# Mutational analysis of a nanobody designed against a Hymenobacter OmpH family protein

The starting design is a nanobody (VHH) that sits against a mostly helical patch of its target, an OmpH family outer membrane protein from Hymenobacter. All structures and changes in binding described here come from computational assessment of modelled interfaces, and none is measured.

Target sequence: MKNTLYSLLLVGAFFSTSVLATAATNDTPAVAARAKTLTRQIADKTRLSEGQYVKVKQLNLRMLSEVENVKKQLAADPAALDQRLAEVQDHYEWDLAAILWPRQMAVYSEAKASMTALNIR

Starting design: EVQLVESGGGVVQPGGSLRLSCAASGFTLSSYYLYWYRQAAGIERELIATIKPDGSTRYVDSVKGRFTISRDNSENTMYLQMNSLRAEDTGLYYCARSDSYNRYRLYWGQGTLVTVSS

Residues are numbered sequentially along each chain, without an antibody scheme. The target offers an acidic pair, D90 and E93, beside a more hydrophobic surface that includes W94, A97, W101, P102 and M105. From the binder's CDR2, K52 and R58 form salt bridges with D90, while T50 and R58 lie against W94. From CDR3, R103 pairs with target D90 and E93, Y104 rests on A97, M105 and S109, R105 pairs with E110, and N102 hydrogen-bonds to S109 and the backbone of A106. The framework also takes part: binder L47 covers W94 and A97, Y37 and W108 meet P102, and E44 lies against W101 and pairs with the target's own R103. Each mutant is made from, and compared with, the best design so far, called the template.

1. The mutation R103→K in CDR3 is predicted to be harmless, leaving affinity about the same. Lysine keeps the positive charge and reproduces the arginine's salt bridges with target D90 and E93, although binder R58 loses its hydrogen bond to target H91. Either long, basic side chain appears to suit the acidic pair. The starting design remains the template.

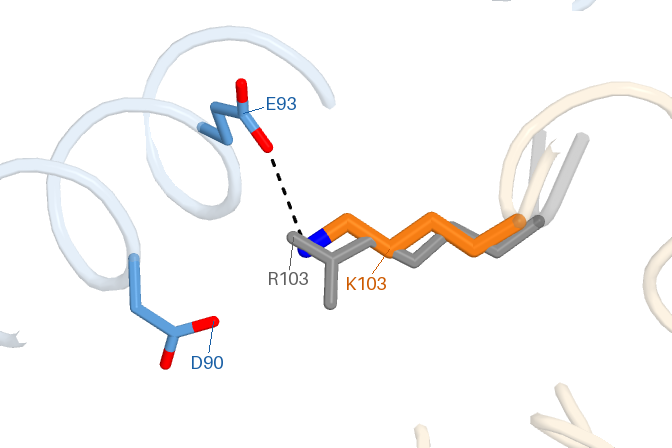
Binder R103→K beside target D90 and E93, with the old side chain in gray, the new one in orange and target residues in blue. Only one of the repeated predictions is pictured each time, with dashes for its possible hydrogen bonds; only those that persist from model to model count as bonds in the text.

2. With R58→F and Y59→W together in CDR2, predicted affinity falls sharply. In the template, R58 pairs with target D90, hydrogen-bonds to H91 and lies along H91 and W94, whereas Y59 only grazes W94. The mutant cannot be placed reliably on the target, so its contacts are unknown. Phenylalanine offers neither charge nor hydrogen bonding, which is a plausible cause, but the bulkier tryptophan may also contribute. Neither mutation is kept.

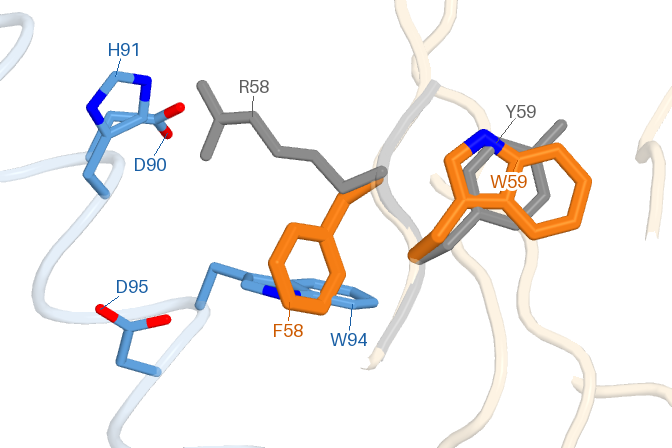
R58→F and Y59→W overlaid on the template's pose, with target D90, H91, W94 and D95.

3. The CDR3 mutant R105→T is predicted to bind better. The arginine's salt bridge with target E110 gives way to faint contact between threonine and A106 and E110. Elsewhere, binder R58 loses its hydrogen bond to H91, R103 its salt bridge with E93, and Y104 its contact with S109. These losses do not explain the gain, though they suggest that the charge pair with E110 is dispensable. This mutant becomes the template.

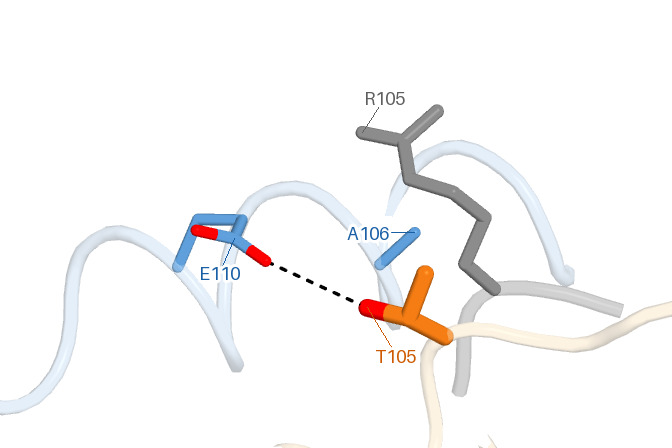
R105→T near target A106 and E110.

4. Y104→Q, also in CDR3, is predicted to be very harmful. The template's tyrosine ring rests on target A97 and M105, both nonpolar, and the glutamine mutant has no dependable modelled position. A flexible, polar amide probably cannot replace the broad face that a ring presents to this surface. The template keeps Y104.

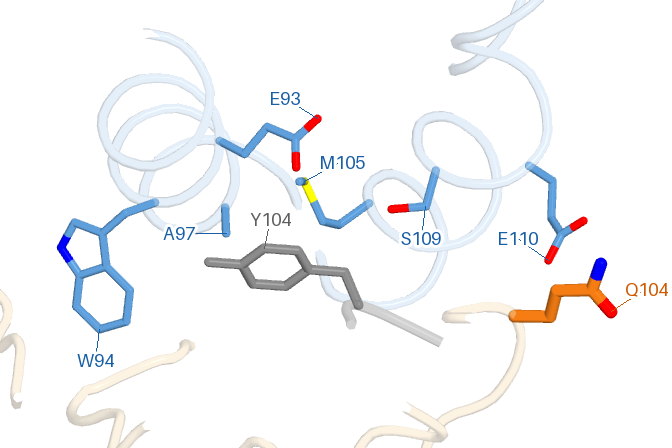
Y104→Q overlaid on the template's pose, among target residues including A97, M105 and S109.

5. Combining R58→M in CDR2 with R103→H in CDR3 gives a mutant predicted to bind far worse. Both arginines form salt bridges with target D90 in the template, and R58 also hydrogen-bonds to its backbone and lies against H91 and W94. Methionine is neutral and histidine largely so, and the modelling finds no convincing complex. Loss of positive charge around D90 is a likely reason, although the two effects cannot be separated. Both mutations are discarded.

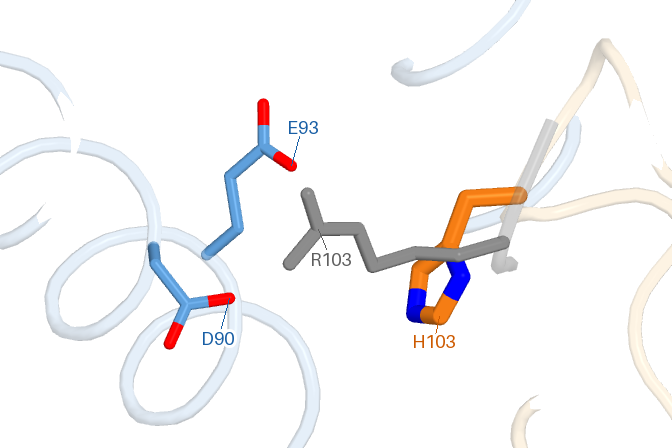
R103→H overlaid on the template's pose, with target D90 and E93.

6. When T50→Y in CDR2 accompanies Y104→K in CDR3, predicted affinity drops steeply. Binder T50 sits against target W94 in the template, and Y104 against A97 and M105, but the mutant's arrangement is uncertain. Lysine would bring a charge to the nonpolar surface that the ring covers, and tyrosine may be too bulky beside W94. Either could account for the result, and the template is unchanged.

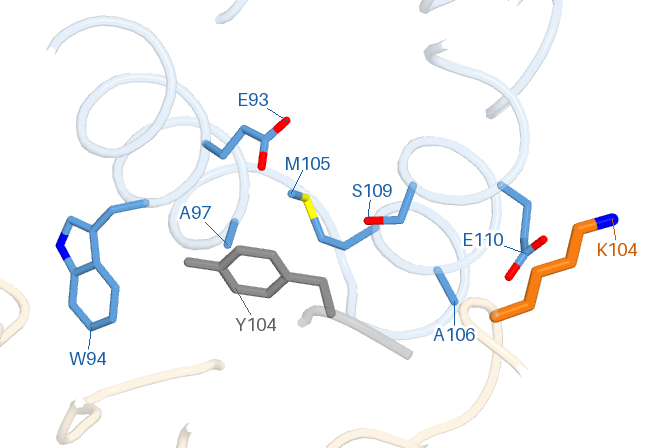
Y104→K overlaid on the template's pose, with target residues including E93, A97 and M105.

7. The pair Y33→R in CDR1 and Y104→W in CDR3 raises predicted affinity. Where Y33 hardly reaches target D90, arginine forms a salt bridge with it. Tryptophan keeps the tyrosine's contacts with A97 and M105, extends over E93 and S109, and hydrogen-bonds to E93. Binder R103 regains its salt bridge with E93, while R58 loses its own with D90. Both the added charge and the larger ring, with its indole NH donor, seem well matched to their surroundings, so neither can take sole credit. Both enter the template.

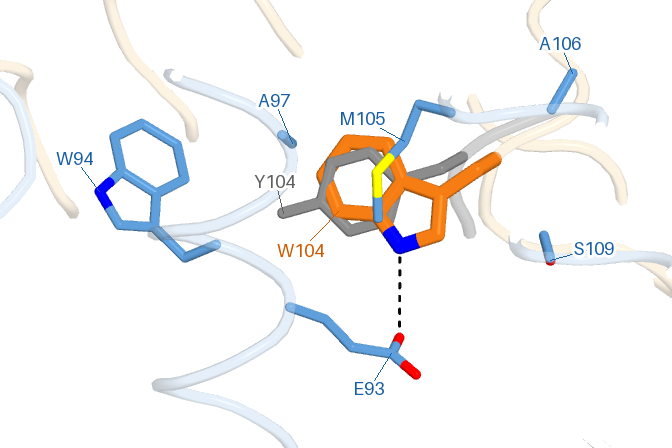
Y104→W with the previous binder overlaid on the new pose, showing target residues including E93, A97, M105 and S109.

8. The single mutant R58→K is predicted to bind much worse. In this template R58 has no salt bridge, but hydrogen-bonds to target H91 and lies against H91 and W94. With lysine, no trustworthy binding geometry emerges. Since the charge is preserved, the position probably depends on arginine's flat guanidinium group, which can rest against aromatic rings while donating hydrogen bonds. An exchange tolerated at binder position 103 thus does not transfer to position 58, and R58 stays.

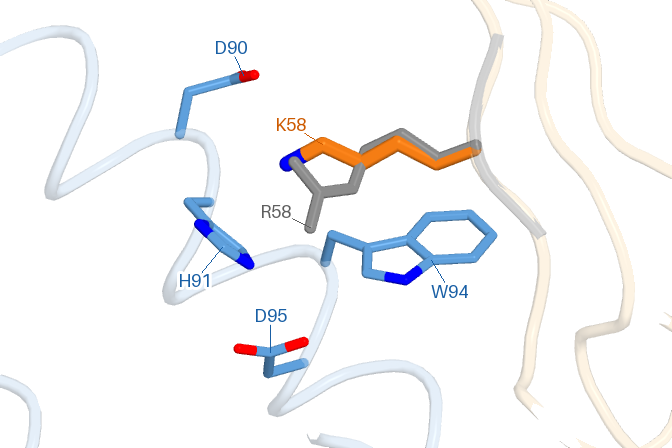
R58→K overlaid on the template's pose, with target D90, H91, W94 and D95.

9. Together, R33→Y and R103→W are predicted to be strongly harmful. They remove the charges that pair binder position 33 with target D90 and position 103 with D90 and E93, and the mutant's placement is unresolved. Earlier templates accommodate Y33, which casts suspicion on a large neutral ring facing the acidic pair, but the reversion may carry its own cost. Both arginines are retained.

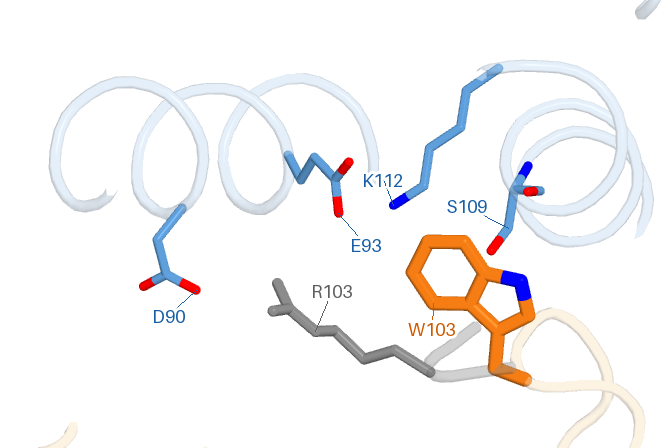
R103→W overlaid on the template's pose, with target D90, E93, S109 and K112.

10. Y59→A in CDR2 leaves predicted affinity essentially unchanged. Tyrosine and alanine alike make only glancing contact with target W94, and the neighbouring framework residue V60 now settles against that tryptophan. The ring at position 59 seems to contribute little to the interface. With no clear gain, the mutation is not adopted.

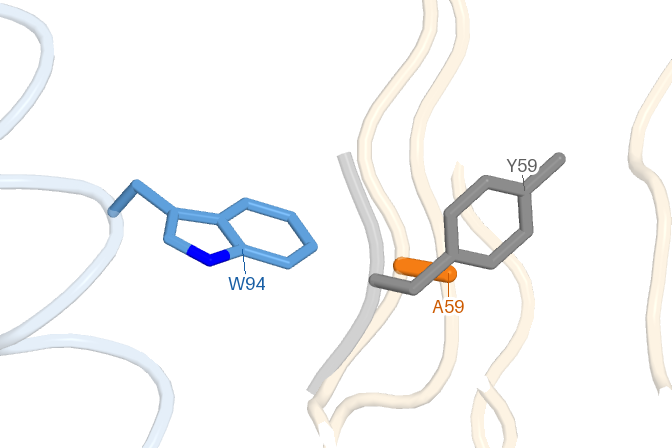
Y59→A beside target W94.

11. The mutant carrying Y59→I and R103→Y is predicted to bind far worse. Template Y59 is marginal to target W94, whereas R103 pairs with D90 and E93, and the new contacts cannot be assigned with confidence. Because position 59 tolerates alanine, the lost charge at 103 is the likelier cause, although isoleucine is not tested alone. The template stands.

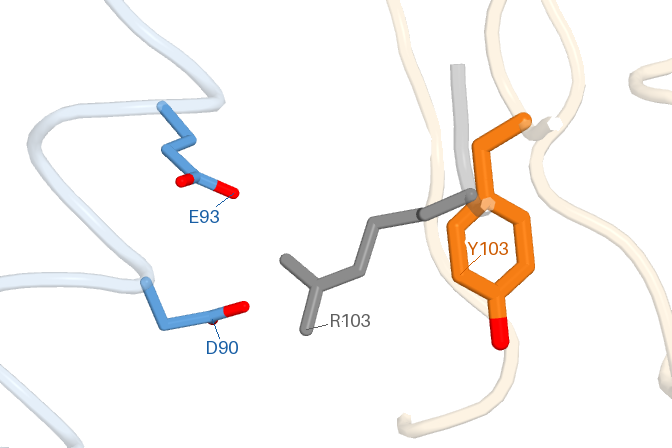
R103→Y with target D90 and E93.

12. After W104→M, predicted affinity falls by a wide margin. The tryptophan spans target E93, A97, M105 and S109 and hydrogen-bonds to E93, while the methionine mutant yields no reliable complex. Methionine is hydrophobic, but narrow, flexible and without a side-chain donor. Taken with the glutamine result, this suggests that the site calls for an aromatic ring and that nonpolar character alone is insufficient. W104 is kept.

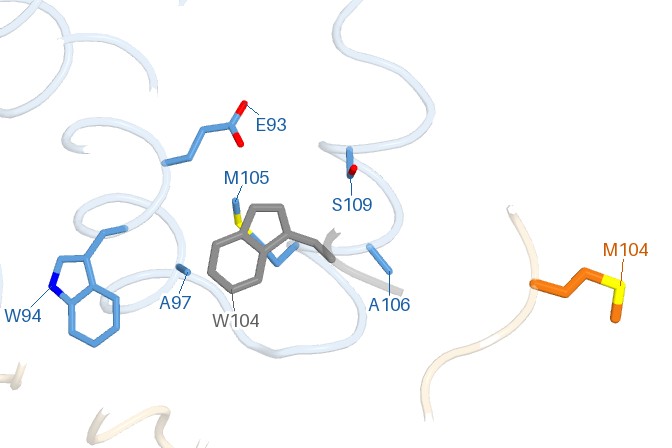
W104→M overlaid on the template's pose, with target residues including E93, A97, M105 and S109.

13. T50→Q in CDR2 is predicted to be helpful. Glutamine lies against target W94 as threonine does, and the contacts that change are nearby: binder R58 recovers its salt bridge with D90, and V60 comes against W94. The longer, unbranched side chain may let this part of the binder seat more favorably around the tryptophan. The V60 contact is unlikely to be the whole explanation, since it also appears with Y59→A without benefit. Q50 is carried into the new template.

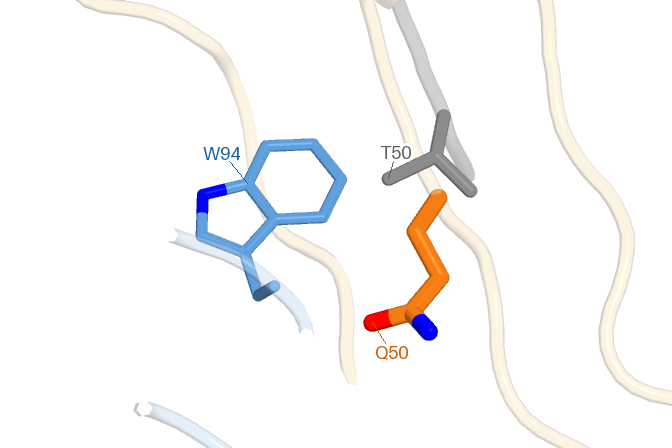
T50→Q beside target W94.

14. Making Q50→T and K52→S together in CDR2 lowers predicted affinity greatly. Threonine still meets target W94, but serine makes no consistent contact in place of the lysine's salt bridge with D90. The binder shifts on the target, its R33 no longer pairing with D90 and its L47 leaving A98. The reversion presumably gives back the preceding gain. However, the previous template also has T50 and holds the R33 salt bridge, so K52 probably helps to fix the binder's position at D90. Neither mutation is kept.

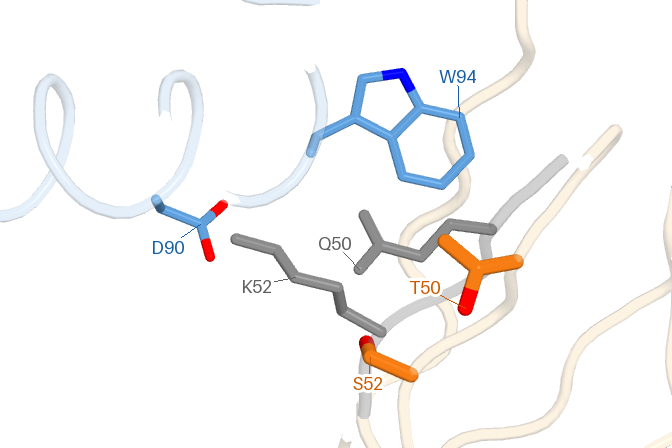
Q50→T and K52→S with target D90 and W94.

15. Y59→F is predicted to be neutral. Removing the hydroxyl leaves a ring that, as before, just brushes target W94. This agrees with the alanine mutant in placing position 59 at the edge of the interface, and the template retains its tyrosine.

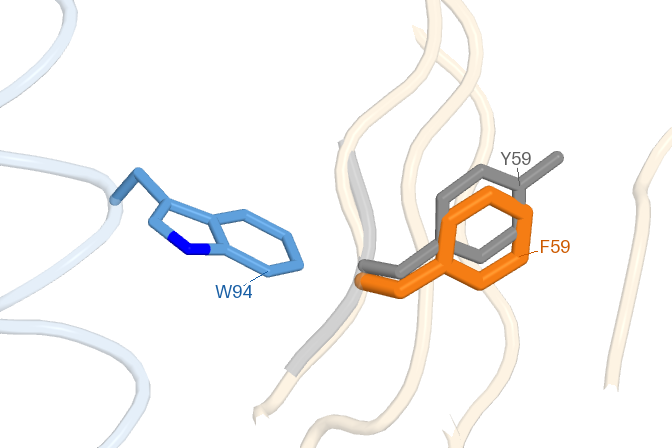
Y59→F beside target W94.

16. The CDR3 mutant N102→S is predicted to bind about as well as the template. Asparagine rests against target E110, whereas the shorter serine hydrogen-bonds to S109. Binder W104 also gains contact with W94, and T105 a hydrogen bond to E110. These additions bring no clear advantage, perhaps because such polar groups are served nearly as well by water. The mutation is not carried forward.

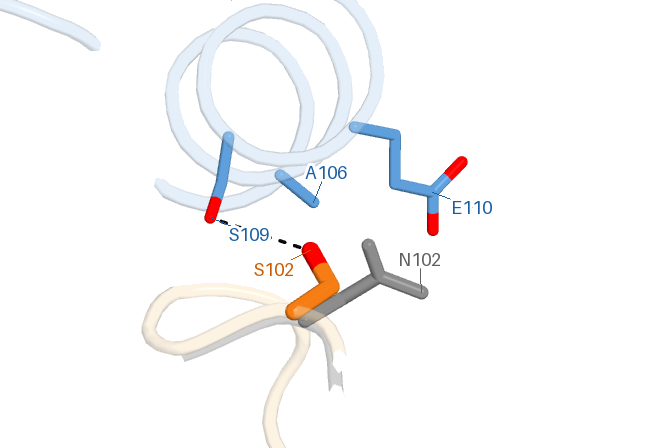
N102→S near target A106, S109 and E110.

The best design overall is mutant 13, which carries Y33→R, T50→Q, Y104→W and R105→T. It is predicted to bind far better than the starting design, and its interface is modelled with confidence.

Final design: EVQLVESGGGVVQPGGSLRLSCAASGFTLSSYRLYWYRQAAGIERELIAQIKPDGSTRYVDSVKGRFTISRDNSENTMYLQMNSLRAEDTGLYYCARSDSYNRWTLYWGQGTLVTVSS

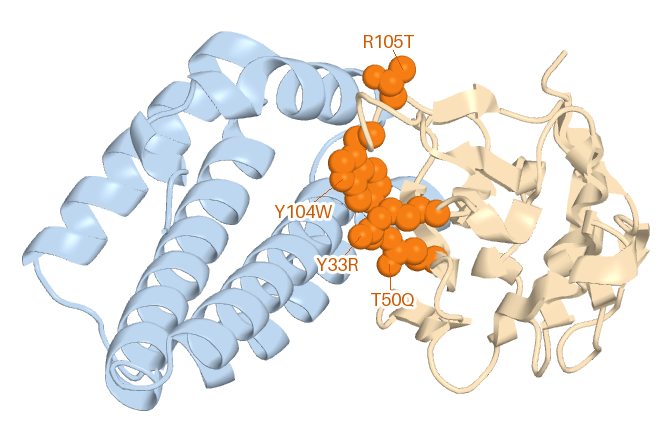
The whole final complex, with the target in pale blue, the binder in pale orange and the side chains that differ from the start as orange spheres.

Against this target, the predictions favor a cluster of positive charge around D90 and E93, supplied by binder R33, K52, R58 and R103. Position 103 accepts lysine in the starting design, but position 58 appears to need arginine itself, probably for its fit against target H91 and W94. Position 104 favors an aromatic ring over target A97 and M105, and the best design has tryptophan there, introduced together with R33. Glutamine is preferred to threonine at position 50, beside target W94. Framework residues Y37, E44, L47, V60 and W108 cover the nonpolar surface from target W94 to P102, although their preferences are untested.

The predictions argue against neutral replacements in the basic cluster and against non-aromatic residues at binder position 104, since every mutant containing either fares much worse, albeit often alongside a second mutation. Positive charge is not favored everywhere, as threonine outperforms arginine at binder position 105 despite giving up a salt bridge with target E110. Binder positions 59 and 102 offer some latitude, the first accepting alanine or phenylalanine and the second serine, with little change in predicted affinity.